The target is a phospholipid-binding protein of the PBP family from Cohaesibacter.

Target sequence: MQLISPDFKNGDPLPQKSVSQGLGGEDLSPTLQWSGVPAEAKSLALTCYDPDAPTGSGFWHMIITNIPVSESGEISSATLPASAKSALNDAGTENFTGAYPPPDDPAHRYIFTLHALSLDEIEPDGMTGAYVRFNIMRNQLASASITGLFKNNG

Starting nanobody, numbered sequentially along the chain: QVQLQESGGGLVQAGGSLRLSCAASGRTSSLSLMGWFRQAPGTEREFVAAIIVKSERTYYADSVKGRFTISIDKAKNTVYLQMNSLKPEDTAVYYCAAKDSKWNINRAKYWGQGTQVTVSS

Predicted starting complex, target first:
Amino acid sequence: MQLISPDFKNGDPLPQKSVSQGLGGEDLSPTLQWSGVPAEAKSLALTCYDPDAPTGSGFWHMIITNIPVSESGEISSATLPASAKSALNDAGTENFTGAYPPPDDPAHRYIFTLHALSLDEIEPDGMTGAYVRFNIMRNQLASASITGLFKNNG
Amino acid sequence: QVQLQESGGGLVQAGGSLRLSCAASGRTSSLSLMGWFRQAPGTEREFVAAIIVKSERTYYADSVKGRFTISIDKAKNTVYLQMNSLKPEDTAVYYCAAKDSKWNINRAKYWGQGTQVTVSS
Repeated sequence: MQLISPDFKNGDPLPQKSVSQGLGGEDLSPTLQWSGVPAEAKSLALTCYDPDAPTGSGFWHMIITNIPVSESGEISSATLPASAKSALNDAGTENFTGAYPPPDDPAHRYIFTLHALSLDEIEPDGMTGAYVRFNIMRNQLASASITGLFKNNG
Repeated sequence: QVQLQESGGGLVQAGGSLRLSCAASGRTSSLSLMGWFRQAPGTEREFVAAIIVKSERTYYADSVKGRFTISIDKAKNTVYLQMNSLKPEDTAVYYCAAKDSKWNINRAKYWGQGTQVTVSS
């Protein structure tokens, strides 16, 4: 299972469109492309997590479940499938919130992960990002990640 | 309230070109994402293309990449779909769609009435 983006390579700077509007970005997820999803997968989930956020427990930028399975595919926040569901991210919105790390910090990691699941759905309503992740991990068949970096030069 | 009106549909030979227009009227200042869908008889409506109003970033279904181009005239609140190298499988009713956020065009709130495109072989 593989996850790539036409917008950046793993370990590269996060694309500017994926930075917060408050820092001149667009709050748009990168375009993500996958391949090699296991044939037994029943649904996909997509998350974006910043482990470096000074919250004591990171920062969830995006939590999406109920993405239809395909062996390969492409997704962005503008073109989510109609079946997709979301939990509130840690900014209190239902989709992607762009990067806005403190200006004193070193660059933060923004980890996008596609999860292939043995369940056909996870209902995220009323769950935190952490609890959605817990349900994902209990039912995960495979995963792939791509990480973007961003430093607020303030 | 937003109203969407499509135009430019018709009959065209395979390999030909056609340009669709979608004029938005009403409270259009809040629109952030606009796009095109199509539906052939006996099938589900499918995504064709979308555009972010402010940045003009574009998204395409794989079946139309390289053949179709979405664009916008912000002054007229009008979105276009230039369709080139048309194939009989492009025959469908084409619907304009719009949303007041830039998240998930497949859940668009506003829809046009549709315009028929027929591609003859």

All structures and binding effects here are computed predictions, not measurements.

## Round 1: I105F

Given I105F, the model expects much weaker binding. The binder's Ile105, in CDR3, forms a backbone-to-backbone hydrogen bond with the target's Ala78. With phenylalanine, no reliable complex emerges, perhaps because the ring keeps the two backbones apart. The starting design remains the reference, the best so far.

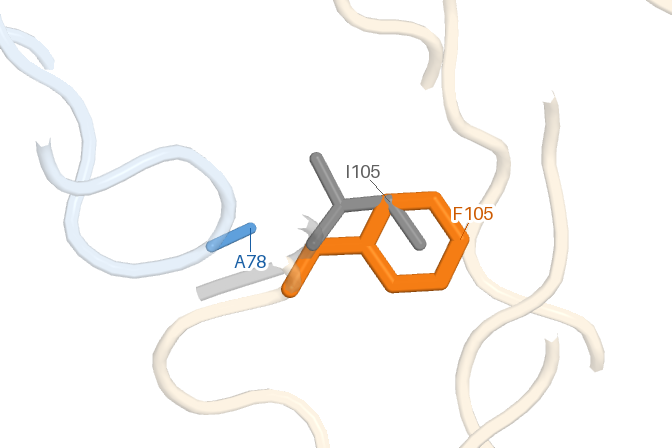
I105F near target Ala78, with the old side chain gray, the new one orange and target residues blue. In every panel, a dashed line is a polar contact in that particular model; the text counts only contacts that most of the models share.

## Round 2: Y59H+R107H

Our model suggests that Y59H+R107H severely hinders recognition. In the reference, CDR2's Tyr59 rests against target Ala78 and Thr79, while CDR3's Arg107 hydrogen-bonds to the backbone of target Ala82 and Ala84. The variant cannot be placed confidently. Histidine has less reach than either residue, so either change could be responsible.

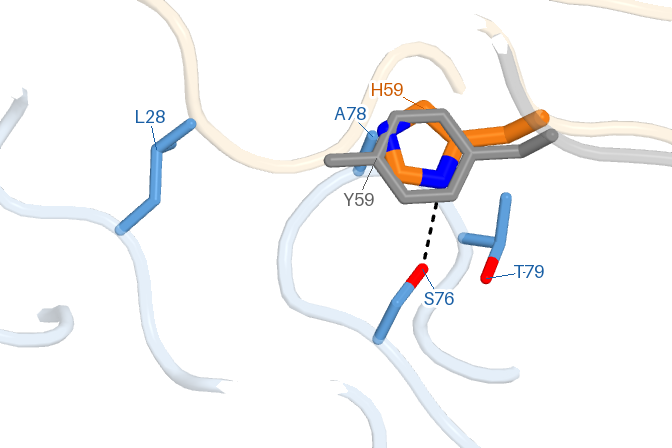
Y59H beside target Leu28, Ser76, Ala78 and Thr79.

## Round 3: N106Y+R107F

Placed in the reference, N106Y+R107F is predicted to be very unfavorable to binding. CDR3's Asn106 hydrogen-bonds to the backbone of target Leu80, next to the bonds from Arg107. Two rings may be poor substitutes for these polar groups, but the pose is too uncertain to tell.

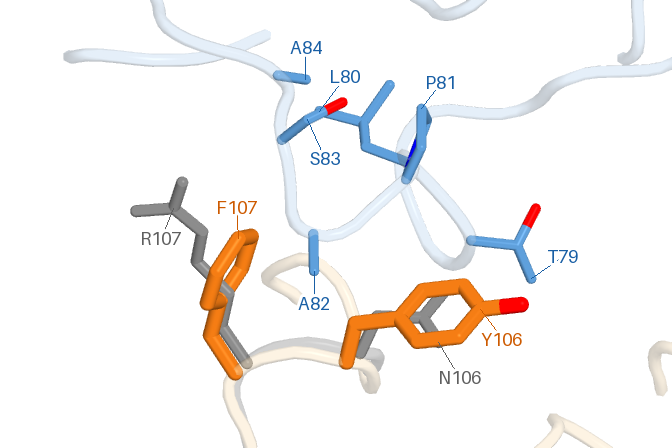
N106Y+R107F laid onto the reference pose, along target Thr79 to Ala84.

## Round 4: K102E

With K102E, expected binding falls sharply, and no trustworthy pose remains. CDR3's Lys102 lies against target Leu28 and hydrogen-bonds to the backbone of target Glu26. Glutamate cannot donate that bond, and its negative charge probably repels Glu26.

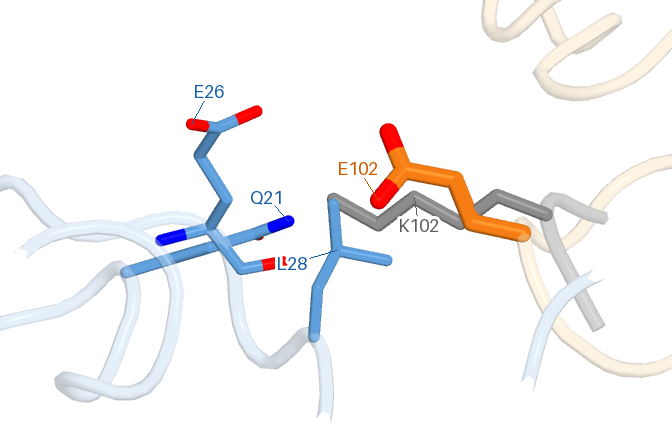
K102E near target Gln21, Glu26 and Leu28.

## Round 5: L33V+K102S+N106M

The model suggests that L33V+K102S+N106M greatly impairs recognition. CDR1's Leu33 touches target Ala78, and valine is shorter. Serine likewise lacks the reach of Lys102, and methionine lacks the amide of Asn106. With three contacts at risk and no dependable structure, the cause stays open.

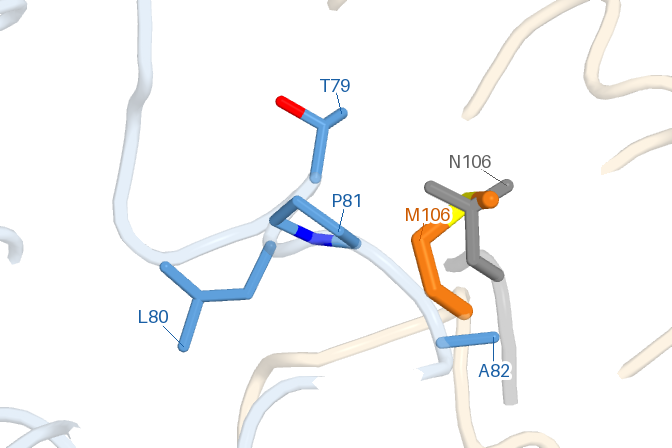
N106M beside target Thr79, Leu80, Pro81 and Ala82.

## Round 6: R57Q+Y59N+R107K

In the reference, R57Q+Y59N+R107K seems highly detrimental to predicted binding. CDR2's Arg57 makes a salt bridge with target Glu26, though it also sits near the like charge of target Lys17. Glutamine removes that charge, while the other changes take away the binder's Tyr59 ring and shorten residue 107. The model finds no convincing arrangement for the combination.

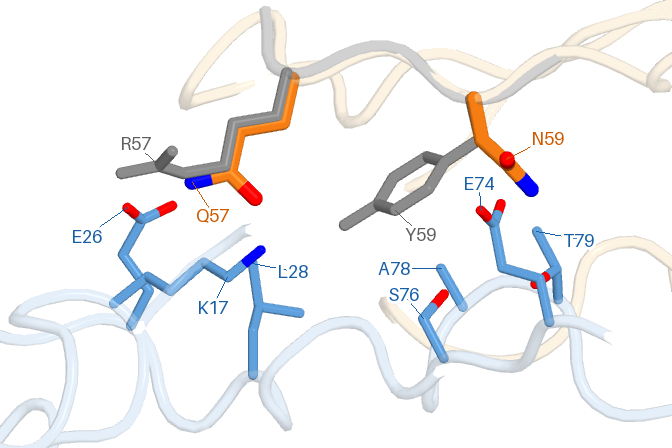
R57Q+Y59N laid onto the reference pose, near target Lys17, Glu26, Ala78 and Thr79.

## Round 7: I52L+Y59S+N104W

Given I52L+Y59S+N104W, we would expect greatly diminished binding. CDR2's Ile52 contacts target Leu28, and CDR3's Asn104 pairs its backbone with target Ser77 and Ala78. The variant's placement is unresolved. Tryptophan may crowd that pairing, although reshaping residue 52 or losing Tyr59 could matter as much.

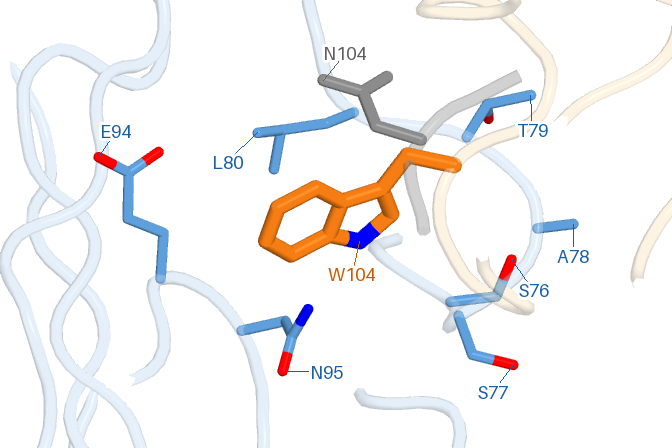
N104W near target Ser77, Ala78, Leu80 and Asn95.

## Round 8: K102A+N104G+N106Y

Our model suggests that K102A+N104G+N106Y hinders recognition. The binder's Ala102 only grazes the target and loses the bond to Glu26. Gly104 keeps the backbone bond to target Ser77 but loses the one to Ala78. Tyr106 spreads over target Thr79 to Ala82 without bonding to Leu80, and the binder's Tyr59 gains contact with target Ser76. The extra packing apparently does not repay the missing hydrogen bonds.

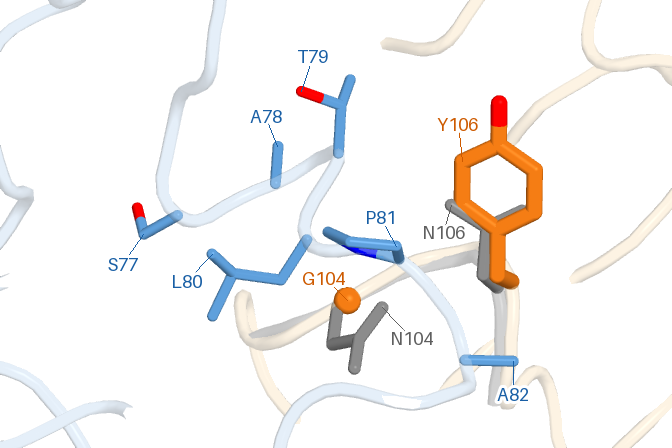
N106Y and N104G along target Ser77 to Ala82.

## Round 9: W103F

W103F appears favorable to binding in the model. CDR3's Trp103 lies against target Ser77, Asn95 and Phe96. Phenylalanine gives up Phe96, keeps the other two, and reaches target Ile64, Leu80, Ser86 and Glu94. The smaller ring seems to settle better into this partly hydrophobic pocket. This variant becomes the reference.

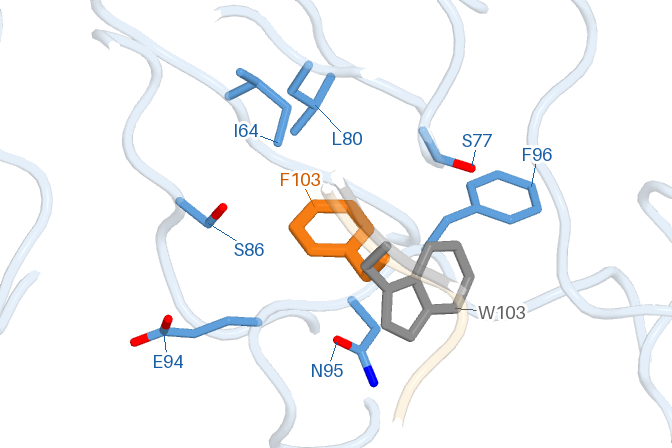
W103F among target Ile64, Ser77, Leu80, Ser86, Glu94, Asn95 and Phe96.

## Round 10: L33I+Y59L

With L33I+Y59L, the model expects far poorer binding and cannot settle on a pose. Both original residues touch target Ala78, and Tyr59 also covers Thr79. The replacements are hydrophobic, which suggests that hydrophobicity alone is not enough at one or both positions.

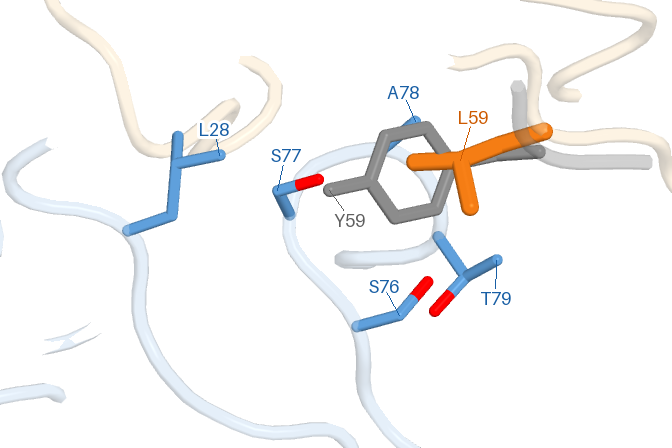
Y59L near target Leu28 and Ser76 to Thr79.

## Round 11: S32A+R57Y+R107K

The model suggests that S32A+R57Y+R107K enhances recognition. The binder's Tyr57 packs against target Lys17 and Leu28, giving up the salt bridge to Glu26 but removing the like-charge pairing with Lys17. Lys107 keeps the backbone bond to target Ala84, and CDR1's residue 32 makes no lasting contact before or after.

Elsewhere, the binder's Ser55 trades its hydrogen bond to Glu26 for simple contact, Tyr59 reaches target Ser76, and Asp62 comes near the like charge of target Glu74. Tyr57 is a plausible source of the gain, but it is not tested alone. All three changes enter the reference.

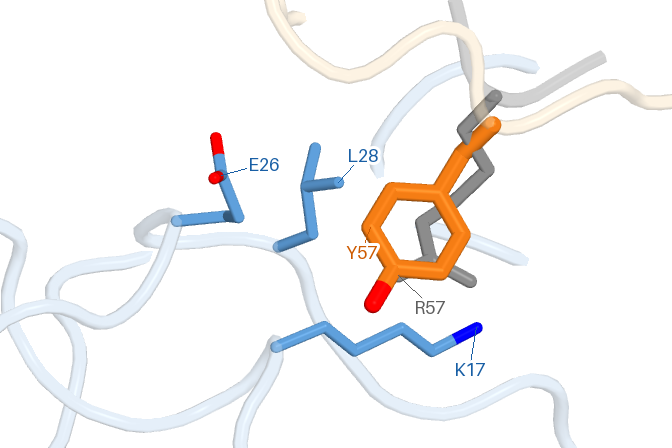
R57Y beside target Lys17, Glu26 and Leu28.

## Round 12: F103G

In the new reference, F103G is predicted to be strongly unfavorable, leaving no credible complex. Glycine removes the ring that fills the pocket around target Ile64 and Leu80, and may also loosen CDR3. The binder's Phe103 looks like an anchor.

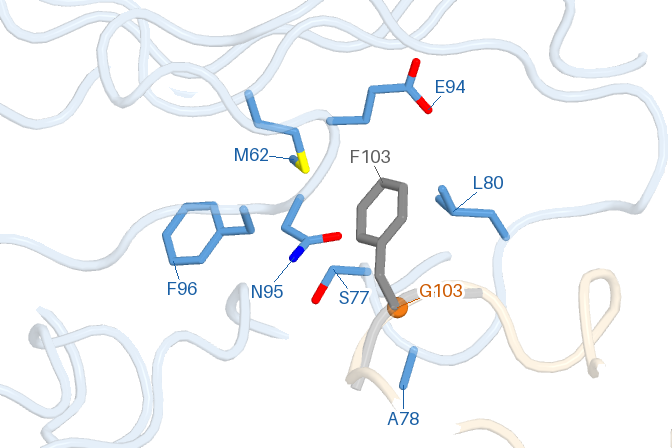
F103G laid onto the reference pose, near target Met62, Ser77, Leu80 and Asn95.

## Round 13: Y59M+N104L+K107Y

Given Y59M+N104L+K107Y, expected binding is much diminished. The changes replace the ring over target Ser76, Ala78 and Thr79, the asparagine beside Leu80, and the lysine bonded to Ala84. All face one target loop, but without a reliable pose their effects cannot be separated.

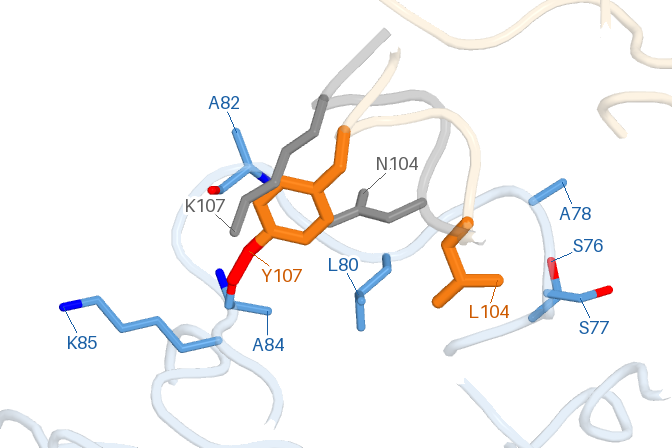
N104L and K107Y near target Ser77, Ala78, Leu80 and Ala84.

## Round 14: K102L

Our model suggests that K102L badly hinders recognition. In this reference, the binder's Lys102 makes both a backbone hydrogen bond and a salt bridge with target Glu26. Leucine retains only the packing against target Leu28. The binder's Ser55 also loses touch with Glu26, and Asn106 with target Pro81. As round 4 implied, lysine's charged tip appears to matter.

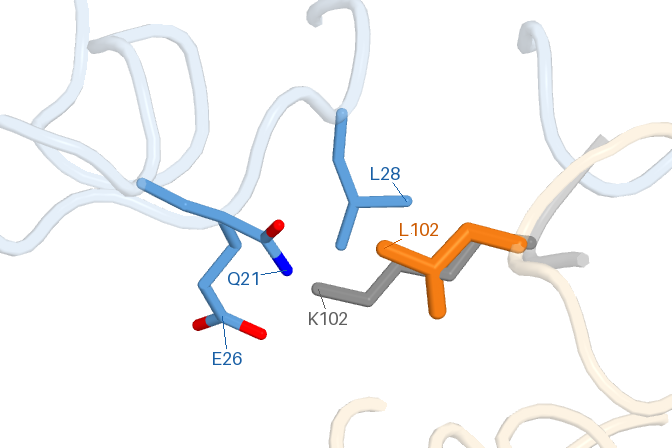
K102L near target Gln21, Glu26 and Leu28.

## Round 15: K54S+E56D

Added to the reference, K54S+E56D seems favorable to predicted binding. Neither original CDR2 residue contacts the target consistently. The binder's Ser54 now hydrogen-bonds to target Glu26, Asp56 still has no stable partner, and Asn106 loses contact with target Pro81. The new bond might contribute, though neither change is isolated. Both are carried forward.

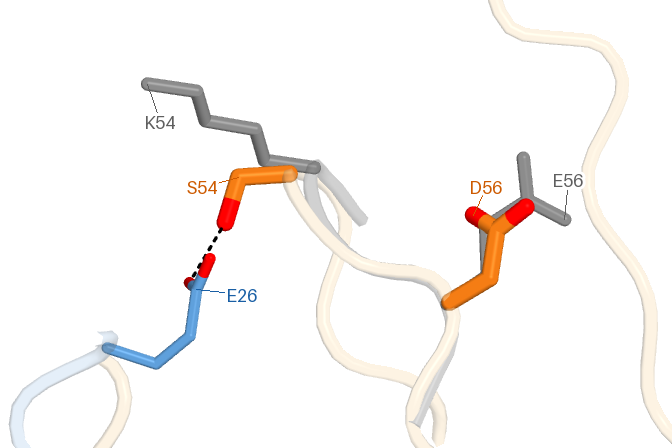
K54S+E56D near target Glu26.

## Round 16: S54D

With S54D, the model expects essentially unaltered binding. Aspartate loses the hydrogen bond to target Glu26 and makes no lasting contact. That bond therefore seems dispensable, and the contacts leave the previous round's gain unexplained. The reference keeps Ser54.

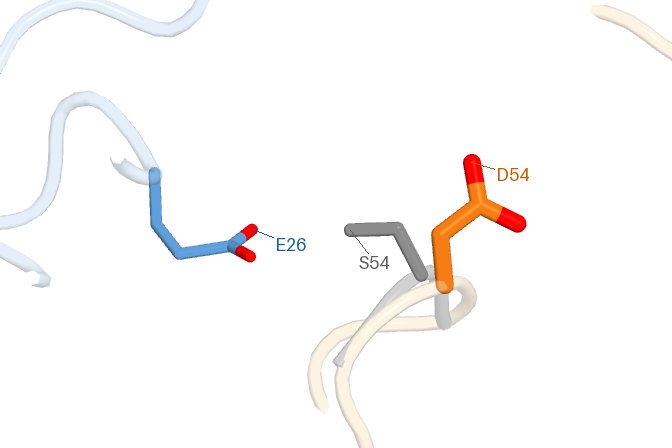
S54D near target Glu26.

## Round 17: I52M+F103G

The model suggests that I52M+F103G strongly disrupts recognition, and the pose becomes uncertain. Methionine replaces the branched side chain against target Leu28, while glycine again removes the pocket-filling ring. F103G was very damaging alone, so we learn little about the binder's residue 52.

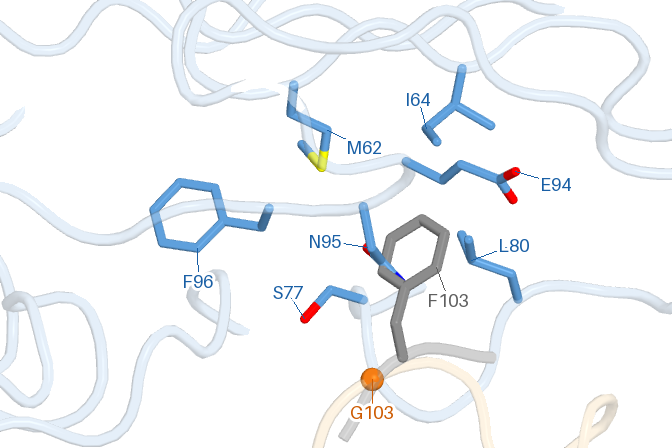
F103G near target Met62, Ile64, Leu80 and Phe96.

## Round 18: N106W+K107R

In the reference, N106W+K107R appears inconsequential for predicted binding. The binder's Trp106 loses the bond to target Leu80 but packs against Pro81 and Ala82. Arg107 bonds to the backbone of target Ala84, which Lys107 now only brushes. These effects may cancel, and the reference stands.

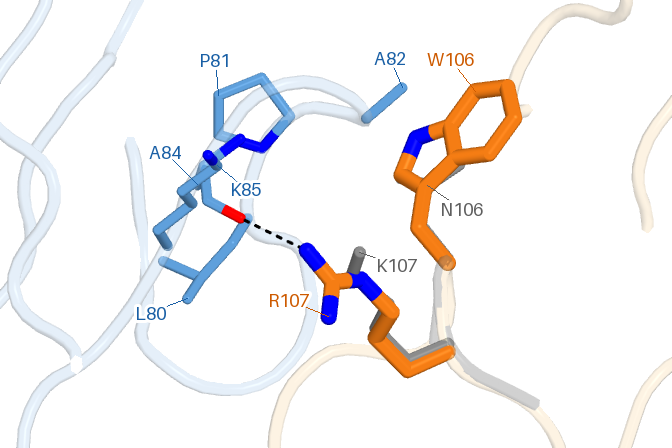
N106W+K107R near target Leu80, Pro81, Ala82, Ala84 and Lys85.

## The resulting design

The best design comes from round 15 and carries S32A+K54S+E56D+R57Y+W103F+R107K. It has a confidently modelled interface and is predicted to bind far better than the starting nanobody.

Final sequence: QVQLQESGGGLVQAGGSLRLSCAASGRTSSLALMGWFRQAPGTEREFVAAIIVSSDYTYYADSVKGRFTISIDKAKNTVYLQMNSLKPEDTAVYYCAAKDSKFNINKAKYWGQGTQVTVSS

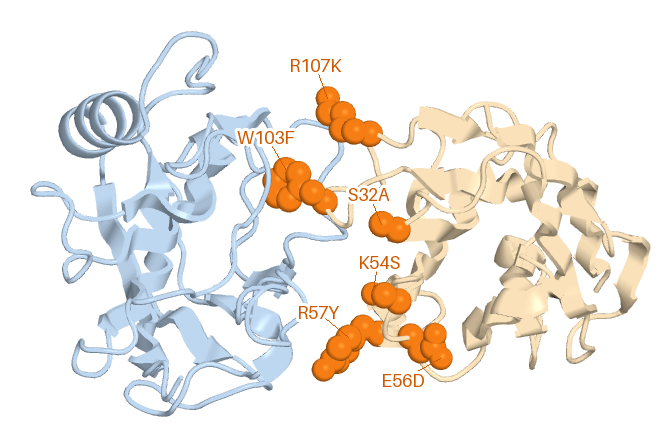
The whole complex, with the target pale blue, the binder pale orange and changed side chains as orange spheres.

## What this target wants

The predictions favor a CDR3 that runs along the target's Ser77 to Ala82 loop, with binder residues 104 and 105 pairing backbone to backbone. Asparagine and isoleucine suit these positions, and every bulkier or more hydrophobic replacement fares poorly, though only I105F is tested alone. The clearest side-chain preferences are phenylalanine at binder position 103, in the pocket by target Ile64 and Leu80, and lysine at 102, facing target Glu26. Avoid glycine at 103 and an acidic or purely hydrophobic residue at 102.

The other preferences rest on combined changes. The model favors keeping the binder's Tyr59 over target Ala78 and Thr79, Leu33 beside Ala78, and Ile52 against Leu28. Tyrosine at binder position 57 appears to suit target Lys17 and Leu28. Position 107 accepts lysine or arginine, while rings there occur only in poor variants. There is more freedom at 106, where tryptophan is tolerated alongside Arg107, and at 54, where serine and aspartate fare about equally.